User: What surface does this nanobody cover on its target, reactive intermediate/imine deaminase?

Target: MITPVTTDKAPKAIGPYSQAARAENFLFISGQISIDPSTNELQLFSGNATEQAKLVLKNLGAILASEKLTPNHVVKTTIFLKSMNDFAAINDVYANFFGTHKPARATVEVARLPKDVAVEIEAIACYT

Starting nanobody: EVQLVESGGGLVQAGGSLRLSCVASGITIKNDILAWYRQPPGNERDWVATINDDDAWYADSVKGRFTVSRDNAKNTLYLQMNSLEPEDTATYYCWDYDHFIWGQGTLVTVSS

A model of the two together, with the target as the first chain:
């Protein structure tokens, strides 16, 4: 059975997708961008990739928390970057969020991201 | 300066209790998702408990023995630890998911 997941503490879905979907023992989390969930407004921080990544990971964390999960339950992440020049800065924010936990990860540079953001992160988590 | 400061750690015998505090300064934790983690000597940091609004949940190893709570007026997160076991020996950290801040840690040692 596939169950959509929603929380008011993460950006509302504004299209044909769920914030996350639970299937069996896994949670599939939609790619997060730097939207402030309290205003539902995009926050570009003048193009600062570090500040965008903090908000992205906060949104990811809120979705995890809504399912009583933690960053330690994340098994896979994919990081989409507008520019690989931002990798080191984003990696520092990412490492701070996950602590010593190390999900499987891919990082790629892309031609364009939604709303011209600098970073998008999606994740897969595993219950227990 | 923005920081989280843990206190209340120490040496306690098995079966004993401790209450940890995590005091926030420079930020307000009222609406934040907050957690306790612990790092046993020589091991990775393990999740212990999370609180979001009035909802709290726990790692299986501590359920029924530990209680997380928050006092918004004191800007403080608590961890009440009862029926302590030697396996609970670790440095305990608080974490704020909203502000991306770890505390410095407080050591808990449980002797047999």
């Amino acid at each position: 059975m596939i169950t959509p997941v929603t929380t008011d503490k993460a950006p509302k879905a504004i299209g044909p997708y769920s914030q996350a979907a639970r299937a069996e023992n896994f949670l599939f989390i939609s790619g997060q961008i730097s939207i402030d969930p309290s205003t539902n407004e995009l926050q570009l921080f003048s193009g600062n990739a570090t500040e965008q990544a903090k908000l992205v990971l906060k949104n990811l964390g809120a979705i995890l928390a809504s399912e009583k999960l933690t960053p330690n339950h994340v098994v896979k992440t994919t990081i989409f970057l507008k520019s690989m020049n931002d990798f080191a800065a984003i990696n520092d924010v990412y490492a701070n969020f996950f602590g010593t936990h190390k999900p499987a990860r891919a990082t790629v540079e892309v031609a364009r991201l939604p709303k011209d953001v600098a970073v998008e992160i999606e994740a897969i988590a595993c219950y227990t | 300066e923005v920081q989280l400061v843990e206190s209340g750690g120490g040496l306690v015998q098995a079966g004993g209790s401790l209450r940890l505090s995590c005091v926030a300064s420079g930020i307000t934790i009222k609406n934040d998702i907050l957690a306790w983690y612990r790092q046993p000597p020589g091991n990775e940091r393990d999740w212990v408990a999370t609180i979001n609004d009035d909802d709290a949940w726990y790692a299986d190893s501590v359920k029924g023995r530990f209680t997380v709570s928050r006092d918004n007026a004191k800007n403080t997160l608590y961890l009440q630890m009862n029926s302590l076991e030697p396996e609970d020996t670790a440095t305990y950290y608080c974490w704020d998911y909203d502000h991306f801040i770890w505390g410095q840690g407080t050591l808990v040692t449980v002797s047999s």

Model: It covers a largely helical surface and the adjoining loops. The target offers nonpolar side chains at Leu57, Ala62, Ala65, Val93 and Phe97, with positive charges at Lys9, Lys54, Lys58 and Lys68. All structures and binding outcomes here are computed, not measured. Numbering is sequential along each chain and follows no antibody scheme. Each trial modifies the best design so far, called the parent.

User: What does N31V/Y97W/D98S do?

Model: Binder Asn31, in CDR1, grazes target Lys9. In CDR3, Tyr97 rests against target Pro71 and Phe97, and Asp98 forms a salt bridge with target Lys58. Predicted binding is sharply reduced, so the starting design remains the parent. No reliable pose emerges. Losing the charge pair or enlarging the ring could be responsible, but the trial cannot separate the replacements.

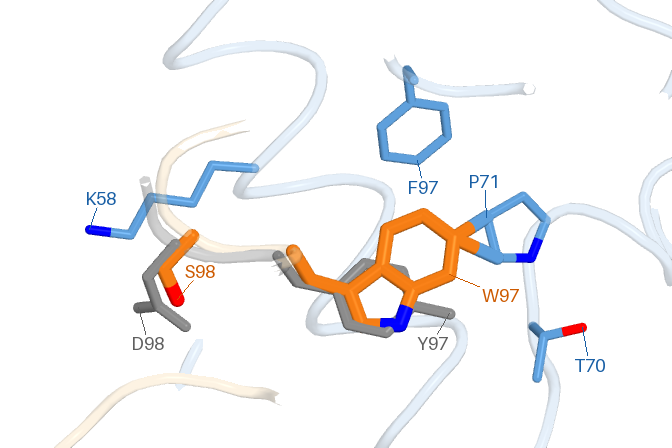
Y97W and D98S near target Lys58, Pro71 and Phe97, with old side chains gray, new ones orange and target residues blue. In every panel, a dashed line is a polar contact in that particular model; the text counts only contacts that most of the models share.

User: What about Y97T?

Model: This swaps the ring lying on target Pro71 and Phe97 for a small polar side chain. Predicted binding is greatly improved, and the variant becomes the parent. Thr97 only brushes target Lys58 and Gly61, while binder Arg45 and Trp47 gain packing against target Thr100 and Asn72, respectively. Removing bulk may let the framework settle closer.

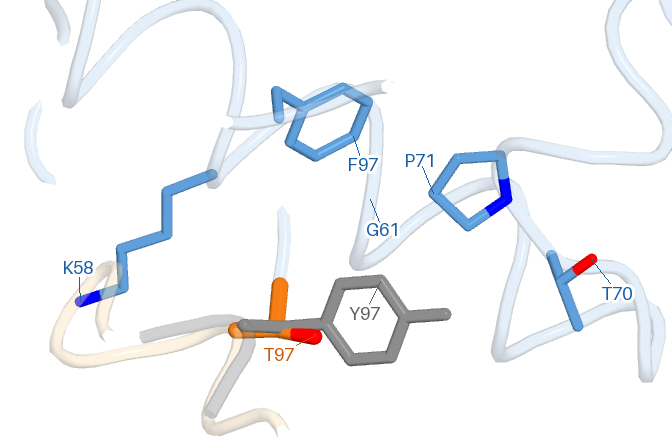
Y97T beside target Lys58, Gly61, Pro71 and Phe97.

User: How does K30E fare?

Model: Binder Lys30, in CDR1, has no persistent contact with the target. Predicted binding is essentially unchanged, and the parent is kept. Glu30 finds no partner either, which probably explains why the charge reversal is tolerated. Binder Trp47 loses its contact with target Asn72, and binder Asp55 its salt bridge to target Lys68, at no evident cost.

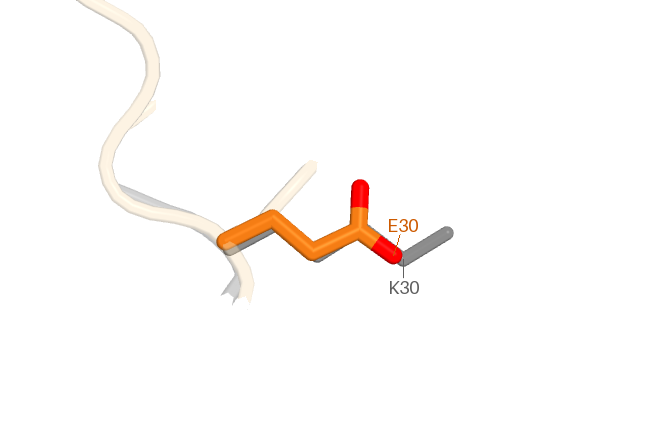
K30E, with no target residue near enough to be drawn.

User: And I33V?

Model: Ile33, in CDR1, sits against target Ala62 and Ala65. The calculation strongly disfavors the replacement, so it is dropped. Valine reaches only Ala65, and the hydrogen bond from binder Asn52 to target Lys9 disappears. Alanines protrude very little, so valine may be too short to fill the space opposite them.

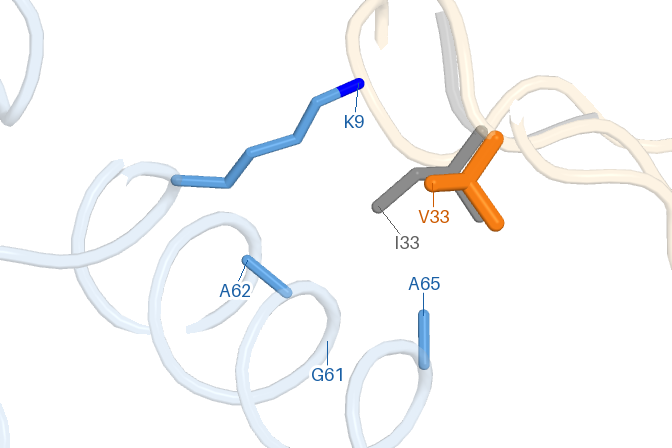
I33V facing target Lys9, Ala62 and Ala65.

User: What happens with W57Y?

Model: Binder Trp57, in CDR2, lies against target Ala65 and Lys68 and hydrogen-bonds to the Lys68 backbone. Predicted binding is much reduced, and the parent stands. The variant cannot be placed with confidence. Tyrosine is still aromatic, but its hydroxyl may be poorly positioned to find a partner here.

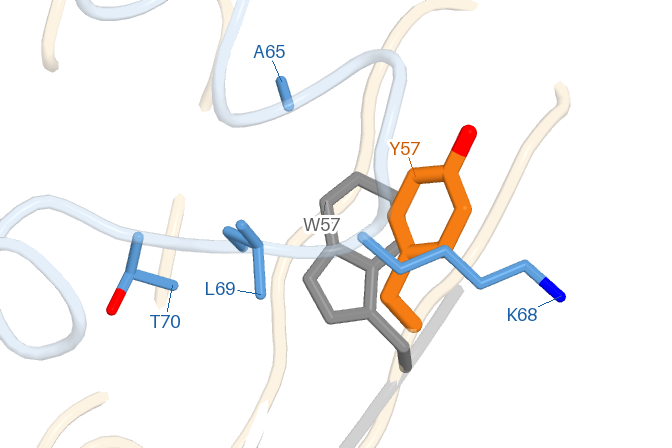
W57Y next to target Ala65, Lys68 and Leu69.

User: What comes of I33L/D55Y?

Model: Binder Ile33 touches target Ala62 and Ala65, while Asp55, in CDR2, pairs with target Lys68. The combination is favored by the calculation and becomes the parent. Leu33 keeps only the Ala65 contact, and Tyr55 lies along Lys68 and hydrogen-bonds to the Ala65 backbone. Binder Trp95 and Phe100 gain contacts with target Asn96, while binder Asn52 loses its bond to target Lys9.

The new contacts may account for the gain, though neither replacement can be credited alone. Valine also loses Ala62 and the Lys9 bond, so those losses do not fully explain its result.

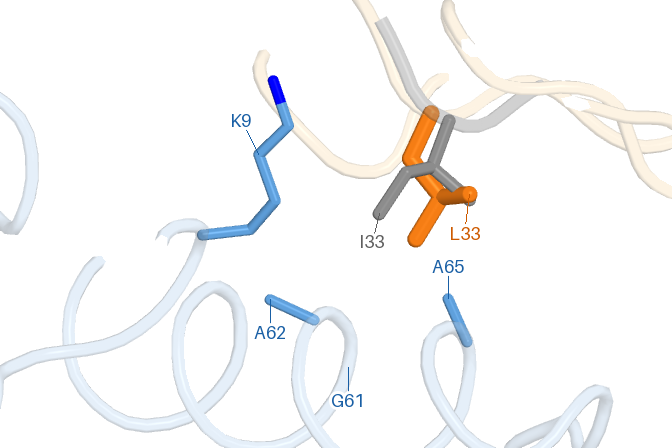
I33L opposite target Lys9, Ala62 and Ala65.

User: What is the effect of F100N?

Model: Binder Phe100, in CDR3, nestles among target Lys54, Leu57, Val93, Asn96 and Phe97, and its backbone hydrogen-bonds to Asn96. With asparagine, predicted binding is greatly reduced, so phenylalanine stays. There is no dependable pose, but a small amide is unlikely to cover this largely nonpolar patch as a ring does.

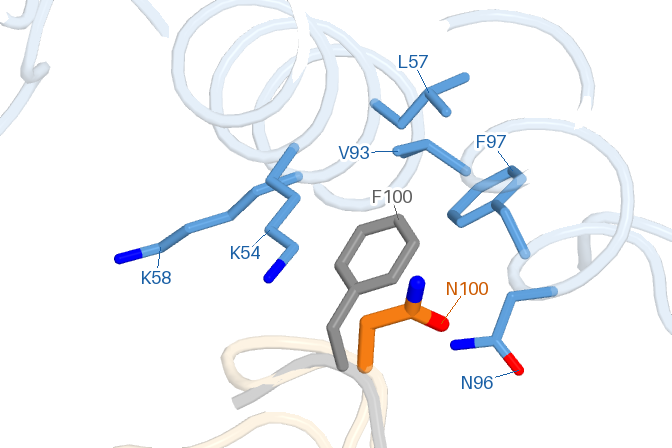
F100N laid onto the parent's pose, among target Lys54, Leu57, Val93 and Phe97.

User: And W57F/F100N?

Model: This changes both the tryptophan on target Ala65 and Lys68 and the ring in the patch around target Val93. The pair is heavily disfavored by the calculation and is not kept. Again the pose is uncertain. F100N alone suffices for a large loss, so the trial says little about W57F.

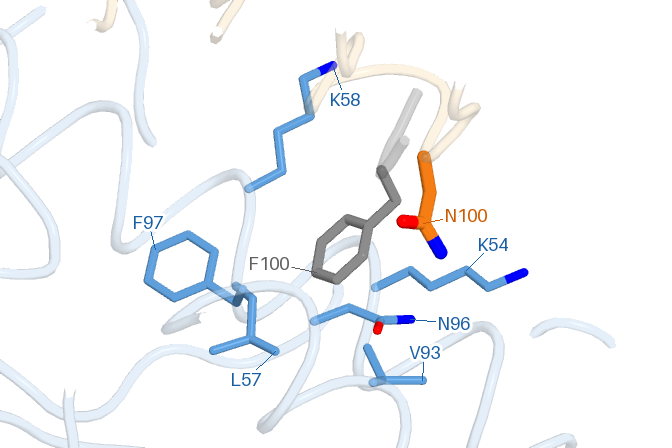
F100N surrounded by target Leu57, Val93, Asn96 and Phe97.

User: How about Y55D/A56P/W57F?

Model: All three lie in CDR2. Tyr55 and Trp57 each contact target Ala65 and Lys68, while Ala56 has no steady partner. Predicted binding is improved, making this the parent. Asp55 restores the salt bridge to target Lys68, which Pro56 just grazes. Phe57 gives up tryptophan's hydrogen bond but reaches target Leu69 as well as Ala65 and Lys68. The plain ring may fit better and proline may stiffen the backbone, though their shares are unresolved here.

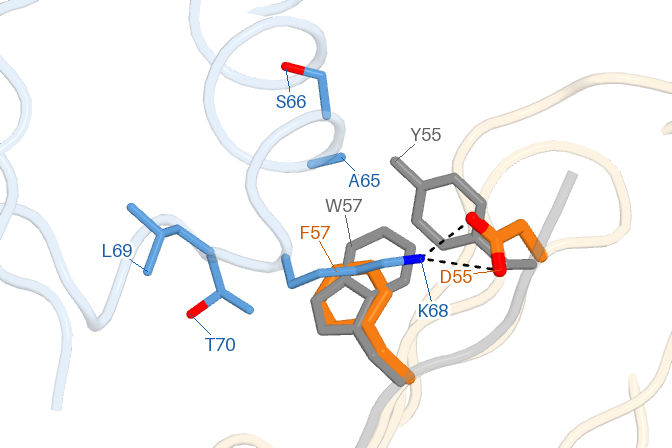
W57F and Y55D alongside target Ala65, Lys68 and Leu69.

User: What does W95L do?

Model: Trp95, in CDR3, leans on target Asn96 and Phe97. Predicted binding is reduced by a wide margin, and the parent is retained. Leucine makes no lasting contact. Binder Glu44 also loses its hydrogen bond to target Thr100, and binder Arg45 its packing there and its bond to target Asn72. The broad indole probably spans a gap that leucine cannot, helping to seat the nearby framework.

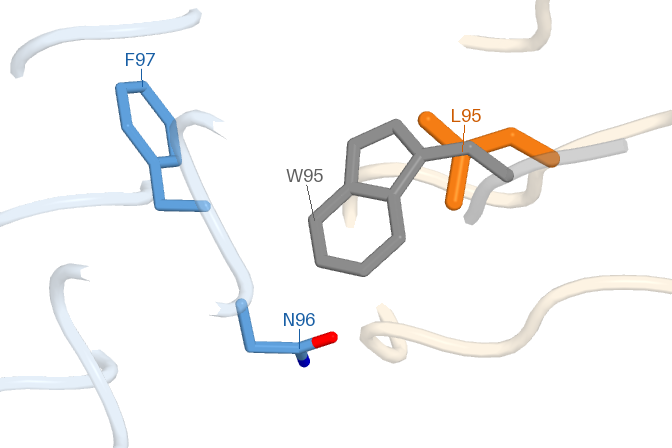
W95L beside target Asn96 and Phe97.

User: What about F57Q/D98N?

Model: Binder Phe57 covers target Ala65, Lys68 and Leu69, and binder Asp98 pairs with target Lys58. The calculation strongly disfavors the variant, leaving the parent in place. No trustworthy pose is found. The neutral amides remove both a nonpolar ring and a negative charge, and either loss could matter.

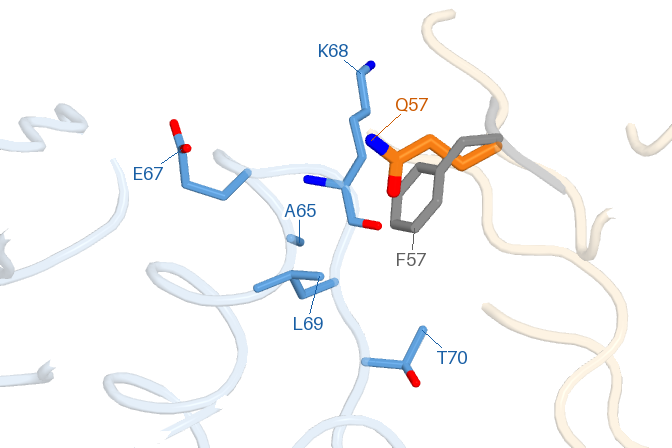
F57Q laid onto the parent's pose, near target Ala65, Lys68 and Leu69.

User: How does F57Y/F100Y fare?

Model: Each binder ring gains a hydroxyl, one by target Ala65 and Leu69, the other by target Leu57 and Val93. Predicted binding is sharply reduced, and both phenylalanines stay. The binding geometry is unresolved. Burying a hydroxyl without a partner is costly, which would also fit W57Y, but the effect of F100Y is not isolated.

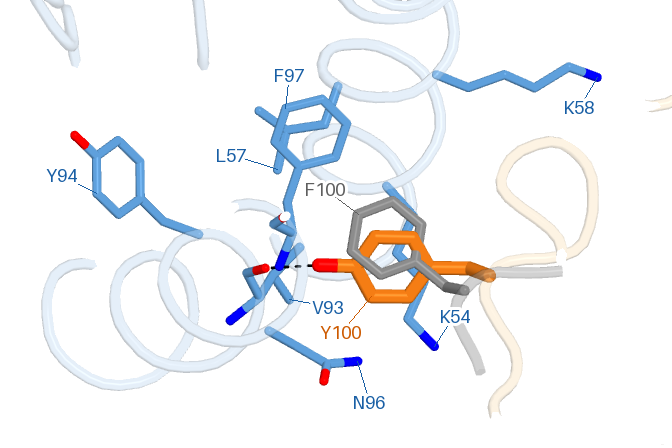
F100Y amid target Lys54, Leu57, Val93 and Phe97.

User: And L33I/T97F/D98T?

Model: In the parent, Leu33 touches target Ala65, Thr97 skims target Lys58 and Phe97, and Asp98 forms the salt bridge to Lys58. This set is strongly disfavored by the calculation and is discarded.

Ile33 contacts target Lys9, Ala62 and Ala65, the new ring meets target Gly61 and Pro71, and Thr98 touches Lys58 without a charge pair. Binder Asn31 gains a backbone bond to Lys9, but binder Trp95 loses its packing on target Asn96, and binder Phe100 its backbone bond there. Bulk at binder position 97 may displace its neighbors, and the missing salt bridge may add to the cost.

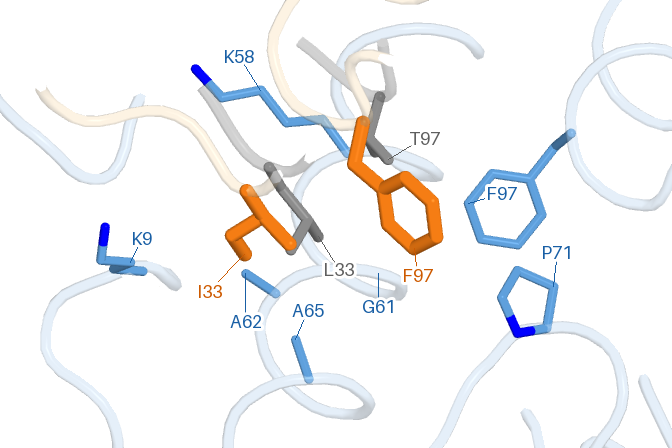
L33I and T97F with target Lys9, Gly61, Ala65 and Pro71.

User: What happens with F57W?

Model: Binder Phe57 lies against target Ala65, Lys68 and Leu69. With tryptophan, predicted binding is reduced, so the parent holds. The hydrogen bond to the Lys68 backbone returns, but the Leu69 contact goes, as do framework bonds to target Asn72 and Thr100. This single replacement shows that phenylalanine is preferred in this background, perhaps because its smaller ring lets the whole binder sit better.

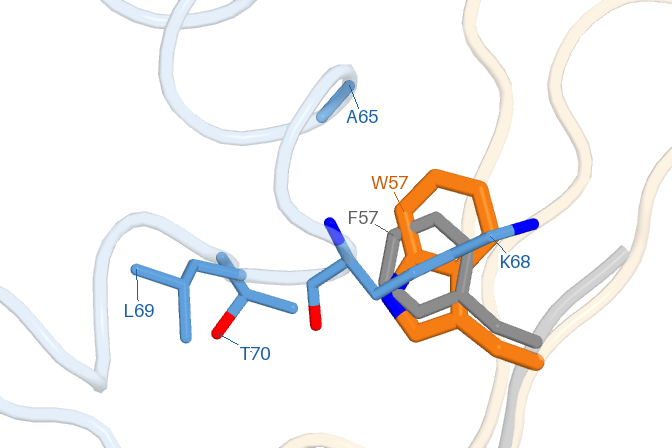
F57W against target Ala65, Lys68 and Leu69.

User: What comes of L33V/D53Y/F100K?

Model: Binder Leu33 meets target Ala65, Asp53 in CDR2 forms a salt bridge with target Lys9, and Phe100 occupies the patch around target Leu57. Predicted binding is greatly reduced, and nothing is carried forward. No convincing pose results. The new lysine would bring positive charge near target Lys54 and Lys58, but the shorter valine and the lost carboxylate are also plausible causes.

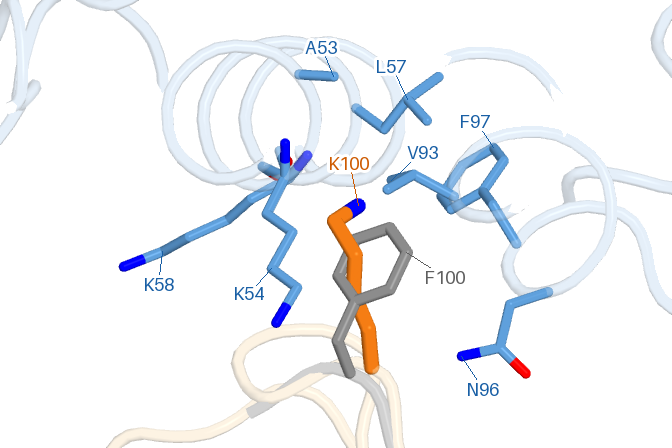
F100K laid onto the parent's pose, among target Lys54, Leu57, Lys58 and Phe97.

User: What about N52G/F57L/T97D?

Model: Binder Asn52, in CDR2, lightly touches target Ala65 and Ser66. Phe57 covers target Ala65, Lys68 and Leu69, and Thr97 brushes target Lys58 and Phe97. The calculation heavily disfavors the combination, and the parent remains. With no reliable pose, contacts cannot explain the result. Glycine may loosen the loop, leucine may cover less surface, or aspartate may be costly to bury.

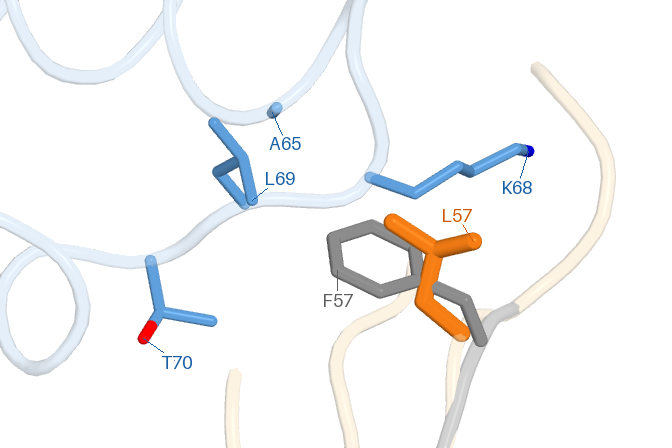
F57L close to target Ala65, Lys68 and Leu69.

User: Which design is best overall?

Model: It is the one carrying I33L/A56P/W57F/Y97T, with position 55 back at its original aspartate. Its predicted binding is greatly improved over the start, and its interface is modelled with confidence.

Final nanobody: EVQLVESGGGLVQAGGSLRLSCVASGITIKNDLLAWYRQPPGNERDWVATINDDDPFYADSVKGRFTVSRDNAKNTLYLQMNSLEPEDTATYYCWDTDHFIWGQGTLVTVSS

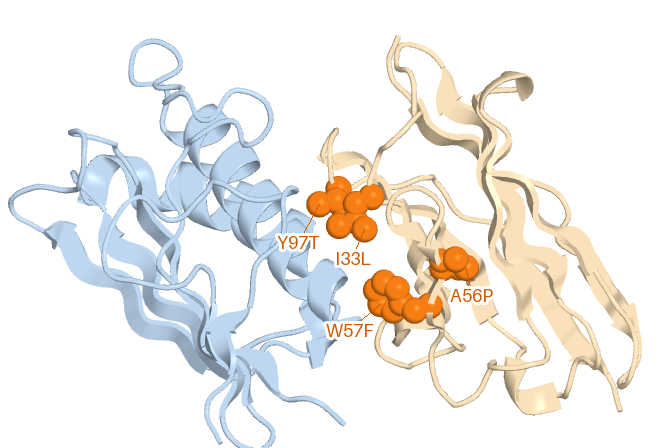
The final complex, with the target pale blue, the binder pale orange and side chains that differ from the start as orange spheres.

User: What does this target want from a binder?

Model: The predictions favor aromatic side chains on two patches. Binder Phe100 and Trp95 cover the region around target Asn96 and Phe97, while binder Phe57 covers target Ala65, Lys68 and Leu69, with binder Leu33 also on Ala65. At binder position 97, small threonine is much preferred to tyrosine despite touching less.

Binder Asp53, Asp55 and Asp98 meet target Lys9, Lys68 and Lys58, respectively, though none is tested alone and Asp55 appears replaceable. The framework takes part too, through Glu44, Arg45, Trp47 and Trp102.

In the binder, the predictions argue against valine at 33, tyrosine at 57, leucine at 95 and asparagine at 100. More tentatively, since the evidence comes from combined replacements, they discourage other large rings at 97, other polar side chains at 57 or 100, and removing the charge at 98.